Redesigning a minibinder against an HxlR family transcriptional regulator

The surface that the binder covered on its target, an HxlR family transcriptional regulator, was mostly helical, with short loops and a mix of nonpolar, polar and charged side chains. The 81-residue minibinder lay against it with its second and third helices.

Target sequence: MAVGIQAEGHPGGARRDGFHSDCPGRVLFRHVANRWGVLILTALRHGPLRFAALRDGVDGISEKMLSRNLRDLVRDGLVHREVEPTTPPGVTYSLTPLGEQLAARVHGLLTWVGDHTPDVLAARRRHDEARP

Starting binder sequence: SPEEEEDARMERAGREALRLLRDGKLSAEEAARRAKRFDEFLTRRRARAKTARSKRRYAKVMPFLVPVISKLLTFVMDALA

Structure prediction before any mutation:
């Protein structure tokens, strides 16, 4: 028998980690750890950009994918969307203060790779040479 | 001016980075180091853009280098995938 009915209504359901399916942290991580999230956040480190400038600046992104990712990042409070009073009206995207903090860390991770790959390779060679 | 000369150098470096990337002559680590250099340059230049003239110059160089950074980082991420 299916081990009863306890699955859904199980009282005292075990505390799940911070990354189960309905956890805000897991949803947020998905938005910022994907290819497009990384590229959009790093592009916006340098000031506000219109939608077309973001599309041109993020290599390979489609308009549909850019729009979807921007919507998620705006909802997360990482990107601010502002309608400019121009003719025709333009939409400009910028990092919020929270988005700036995160974008700096994402950028730092990628640049750490550039700074330290030689050190990692040297360490790997030392390890491999010490093996009998 | 010294700022104009630096902007021109970075734009030339950006075009060279794109050429090397097109020709398959950059490792992922070299691409990441170049992206870092361009990012740091734009960060410093933005922070120092205080006059209307310097802000206009930043507005000219930034849209050129942002796509360069993006293409380099795209290459890095594809190589890591």

All structures and outcomes were computed rather than measured, with each swap judged from a predicted interface. Every design was built on and compared with the best one so far, called the reference, which at first was the starting binder.

The first design, with leucine in place of Tyr58 and isoleucine in place of Leu73, ranked far lower. Both swaps lay in helix 3. Tyr58 had hydrogen-bonded to the backbone of target His46, which a leucine side chain cannot do. Ile73 kept target Leu110 but traded Thr42 for Leu39, and binder Met62 lost target Leu49.

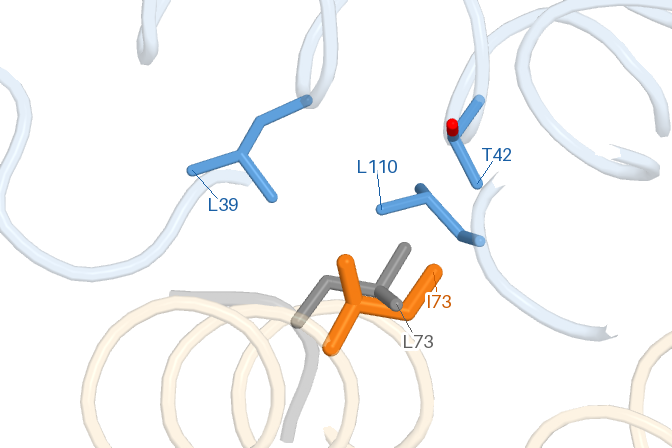
Isoleucine (orange, new) in place of Leu73 (gray, old), with target Leu39, Thr42 and Leu110 in blue. Throughout, dashed lines are the polar contacts of just the one model drawn; the text goes by what most predictions agree on, which may be fewer bonds.

With methionine in place of Leu42 and aspartate in place of Lys71, predicted binding was greatly reduced. Met42, in helix 2, still rested against target His46. In helix 3, the salt bridge from Lys71 to target Asp59 gave way to two neighbouring negative charges, making repulsion the likelier cause.

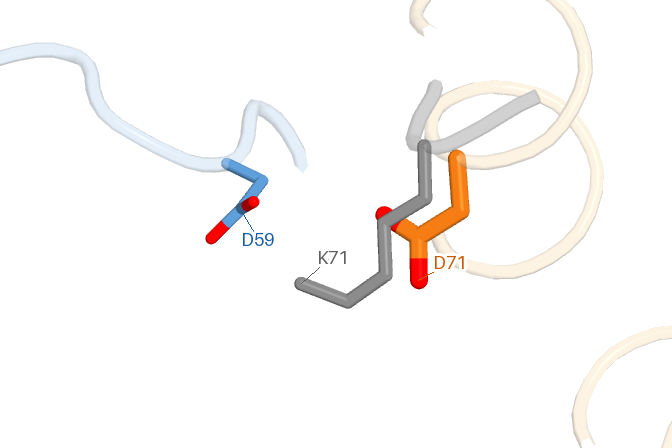
Aspartate in place of Lys71, with target Asp59.

Leucine in place of Lys36 and asparagine in place of Arg46, both in helix 2, ranked lower. Leu36 touched target Leu110 and Thr111 but gave up the salt bridge to Asp115. The short Asn46 only grazed target His46, against which arginine had packed. Either loss could have mattered.

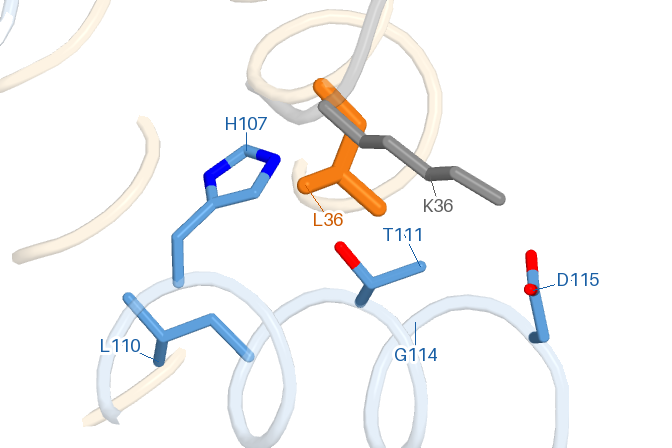
Leucine in place of Lys36, with target Leu110, Thr111 and Asp115.

Asparagine in place of Arg46 came again, now with tyrosine in place of Thr74, and the design ranked far lower. Asn46 had no stable contact. Thr74, in helix 3, had lain against target Asp59, whereas tyrosine reached target Arg35, Trp36 and Leu39 and hydrogen-bonded to Arg35. These added contacts evidently did not offset the pair's costs.

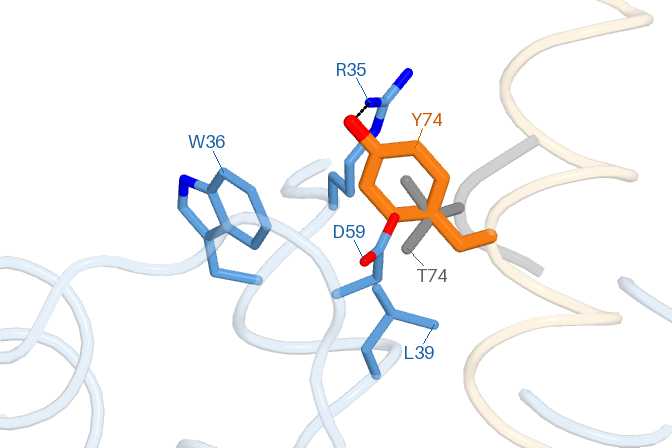
Tyrosine in place of Thr74, with target Arg35, Trp36, Leu39 and Asp59.

Phenylalanine in place of Met10, in helix 1, and aspartate in place of Glu40, in helix 2, improved predicted binding, and both entered the reference. Neither position had a lasting target contact before or after, and binder Met77 lost target Val38. The contacts did not explain the gain.

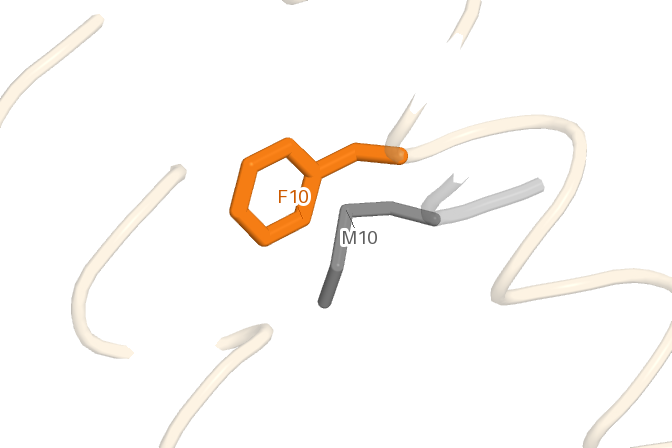
Phenylalanine in place of Met10, with no target residue near enough to draw.

A design with arginine in place of Lys36 and phenylalanine in place of Met77 ranked lower. In the new reference, Lys36 touched only target Thr111, and arginine added a salt bridge to Asp115. Phe77, in helix 3, kept target Leu39 and Leu110 and added Val38. The bulkier side chains may have fitted less well, but the contacts showed no clear cause.

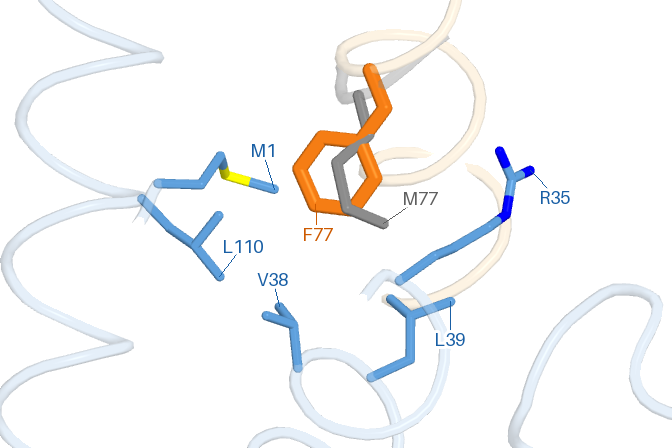
Phenylalanine in place of Met77, with target Val38, Leu39 and Leu110.

Pairing leucine in place of Lys36 with isoleucine in place of Leu80 reduced predicted binding. Leu36 kept target Thr111 and added His107, while Ile80, at the end of helix 3, retained target Val113 and Thr117. Every design that replaced Lys36 had now ranked lower, suggesting a preference for lysine, though each carried a second swap.

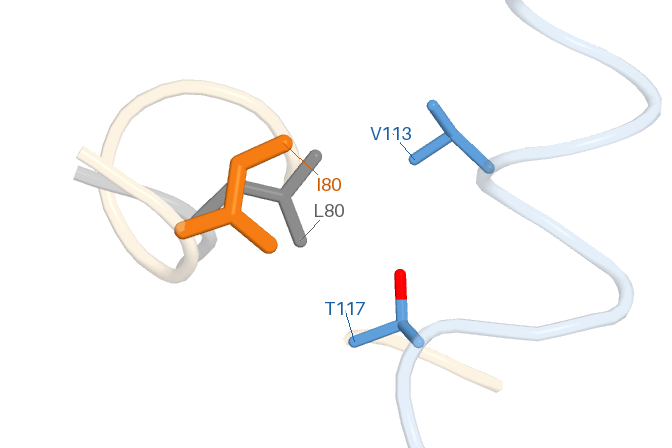
Isoleucine in place of Leu80, with target Val113 and Thr117.

Next came glutamate in place of Leu42 and phenylalanine in place of Arg46, which ranked far lower. Both original side chains had leaned on target His46, so a new charge and a rigid ring may have disrupted that patch. The binder could not be placed reliably, leaving its new contacts unknown.

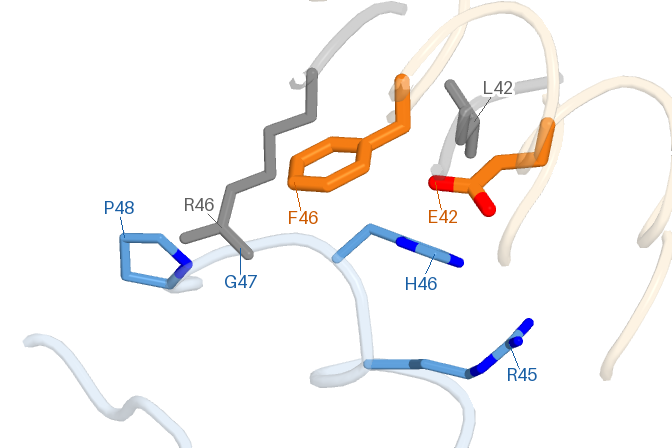
Phenylalanine in place of Arg46 and glutamate in place of Leu42, with target Arg45, His46, Gly47 and Pro48.

With valine in place of Ala35 and aspartate in place of Val66, predicted binding was sharply reduced. Position 35, in helix 2, only brushed target His107 either way. Val66, in helix 3, had sat against target Ala43 and His46. Aspartate kept Ala43 and hydrogen-bonded to His46, but partly burying a charge probably cost more than that bond returned. Binder Met77 and Leu80 also lost target Leu110 and Thr117, respectively.

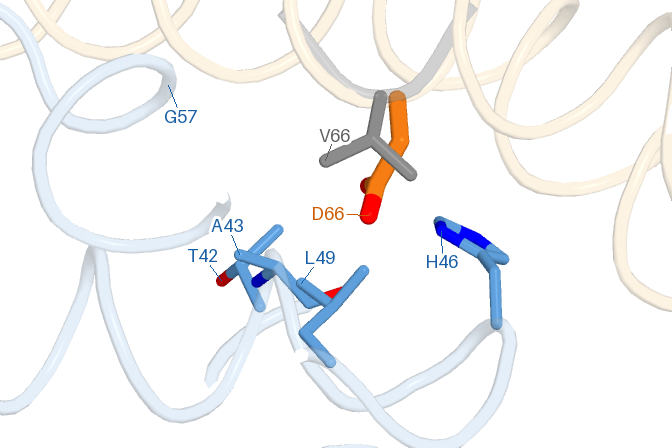
Aspartate in place of Val66, with target Ala43, His46 and Gly57.

Arginine in place of Asp39 and isoleucine in place of Val66 ranked higher, and this design became the reference. Asp39, in helix 2, had formed a salt bridge with target Arg45 and a hydrogen bond with His46. Arginine hydrogen-bonded to target His107 instead. Ile66, one carbon larger than valine, kept target Ala43 and His46 and reached Gly57. Among other shifts, binder Arg46 gained a hydrogen bond to the backbone of target Arg45. Fuller nonpolar packing or the new bonds could have helped, but neither swap was tested alone.

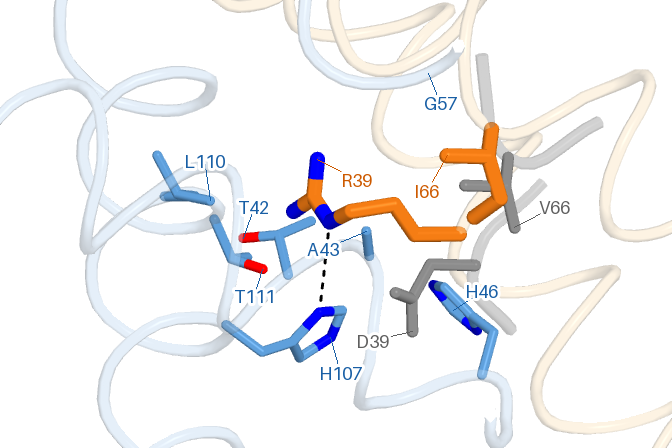
Arginine in place of Asp39 and isoleucine in place of Val66, with target Ala43, His46, Gly57 and His107.

The design carrying arginine in place of Tyr58 and glutamine in place of Leu80 ranked far lower. As in the first design, replacing Tyr58 removed its bond to the backbone of target His46, and binder Met62 lost target Leu49. Leu80 had packed against target Thr117 and Leu121, whereas the polar glutamine only skimmed Thr117 and Arg124. Both ends of helix 3 seemed to have loosened.

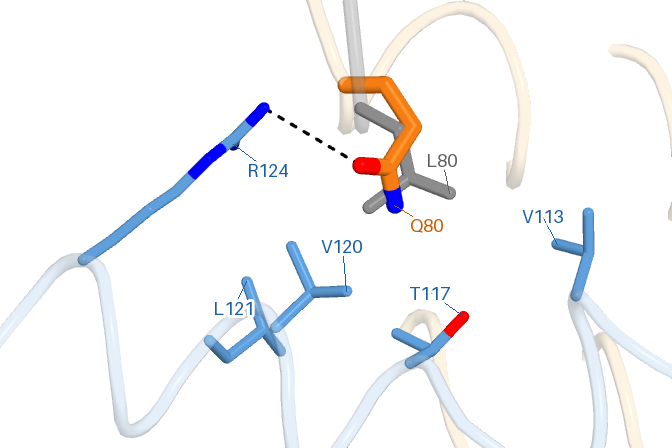
Glutamine in place of Leu80, with target Thr117, Leu121 and Arg124.

Tyrosine in place of Lys71 and lysine in place of Leu80 greatly reduced predicted binding. No trustworthy bound arrangement emerged. Tyrosine could not reproduce the salt bridge to target Asp59, and lysine would bring a charge toward the nonpolar target Leu121, so either was a plausible cause.

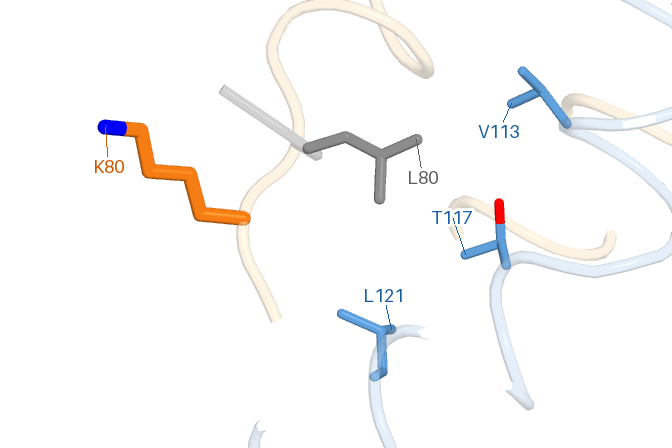
Lysine in place of Leu80, laid onto the reference's pose, with target Val113, Thr117 and Leu121.

With glutamine in place of Leu42 and valine in place of Leu73, the binder ranked far lower. Gln42 stayed against target His46 and added a hydrogen bond to it, and Val73 still met target Leu39 and Leu110. The contacts hardly explained so large a drop, though leucine may have filled either site better.

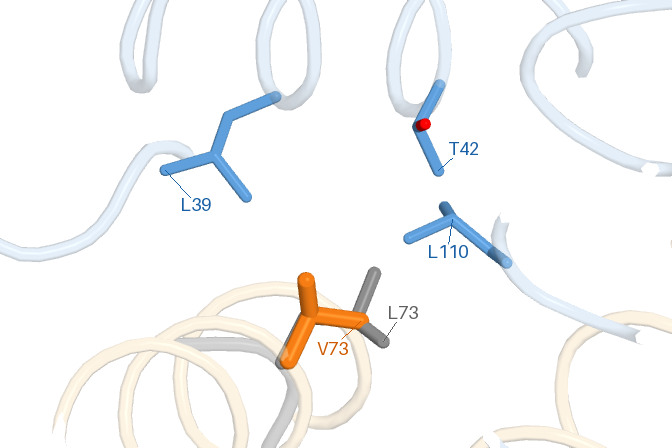
Valine in place of Leu73, with target Leu39, Thr42 and Leu110.

Valine in place of Met62 and glycine in place of Lys71, both in helix 3, reduced predicted binding. Methionine had spanned target His46, Gly47 and Leu49, while the shorter valine reached only His46. Glycine gave up the salt bridge to target Asp59 and may also have destabilized the helix.

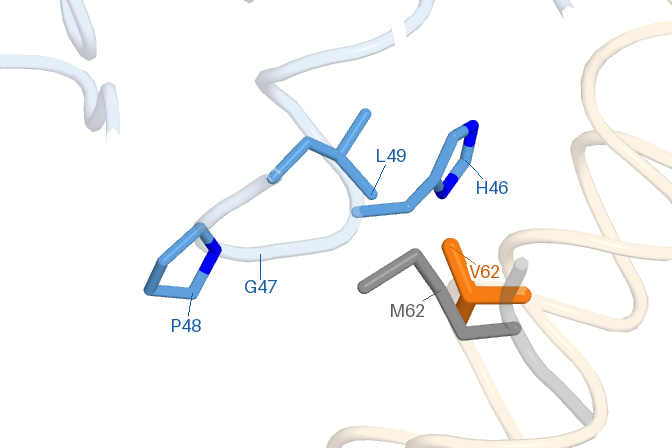
Valine in place of Met62, with target His46, Gly47, Pro48 and Leu49.

A design with glutamine in place of Glu29 and leucine in place of Pro63 ranked higher and became the reference. Position 29, in helix 2, touched target Pro118 before and after. Pro63 had made no consistent contact, and leucine only brushed target Leu49 and Ala53. Removing a proline may have steadied helix 3, or removing a negative charge near target Asp115 may have helped. The contacts did not settle this.

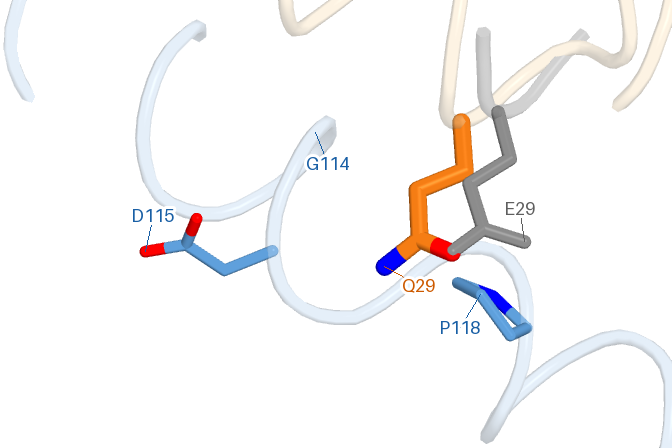
Glutamine in place of Glu29, with target Gly114, Asp115 and Pro118.

Phenylalanine in place of Gln29 and threonine in place of Ile66 left predicted binding much reduced. Phe29 still met target Pro118, and Thr66 still met target Ala43 and Gly57. However, binder Leu80 lost target Leu121 and its own backbone hydrogen bond to target Arg124. As with aspartate earlier, a polar group at position 66 may have suited the site poorly.

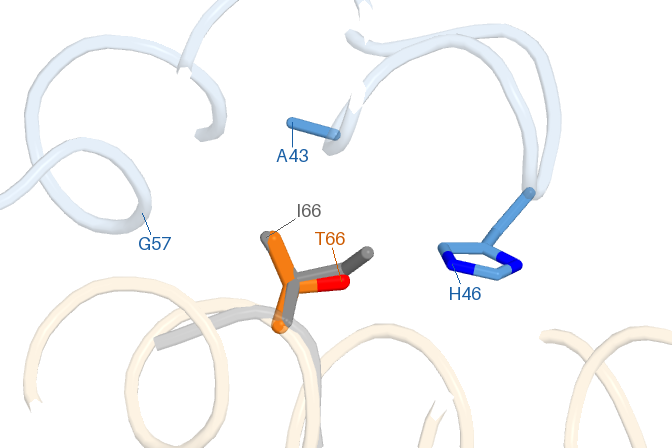
Threonine in place of Ile66, with target Ala43, His46 and Gly57.

The best design overall was the fifteenth, which ranked far higher than the start and had a confidently predicted interface. The swaps carried forward gave it Phe10, Gln29, Arg39, Asp40, Leu63 and Ile66.

Final binder sequence: SPEEEEDARFERAGREALRLLRDGKLSAQEAARRAKRFRDFLTRRRARAKTARSKRRYAKVMLFLIPVISKLLTFVMDALA

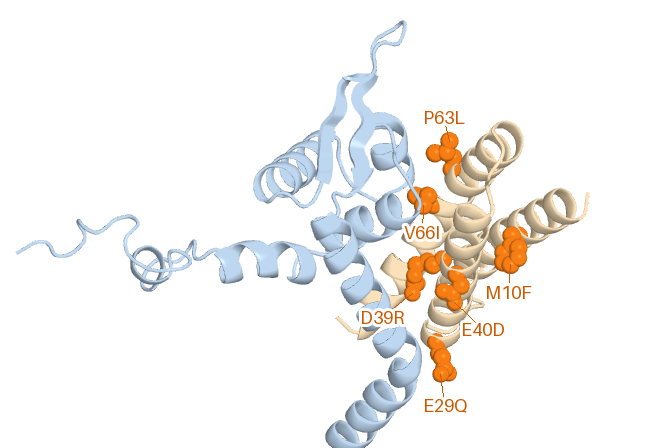
The final complex, with the target pale blue, the binder pale orange and the side chains that differ from the start as orange spheres.

Because swaps always came in pairs, the preferences at single positions remained inferences. Along binder helix 3, the predictions favored nonpolar side chains of adequate reach: methionine at 62 against target Leu49, isoleucine at 66 against Ala43 and Gly57, leucine at 73 against Leu39 and Leu110, methionine at 77 against Leu39, and leucine at 80 against Thr117 and Leu121. They also favored binder Tyr58 bonding to the backbone of target His46, and a positive Lys71 opposite target Asp59. Binder Ser70 bonded to the target backbone at Gly57 and Asp59, and binder Asp78 paired with target Arg35, but neither was varied.

On helix 2, the predictions favored lysine at 36 beside target Thr111, arginine at 39 reaching target His107, and leucine at 42 with arginine at 46 around target His46. They disfavored designs with polar or charged side chains at binder positions 42, 66 or 80, a negative charge facing target Asp59, shorter side chains at 46, 62 or 73, or the loss of binder Tyr58, even where new contacts appeared.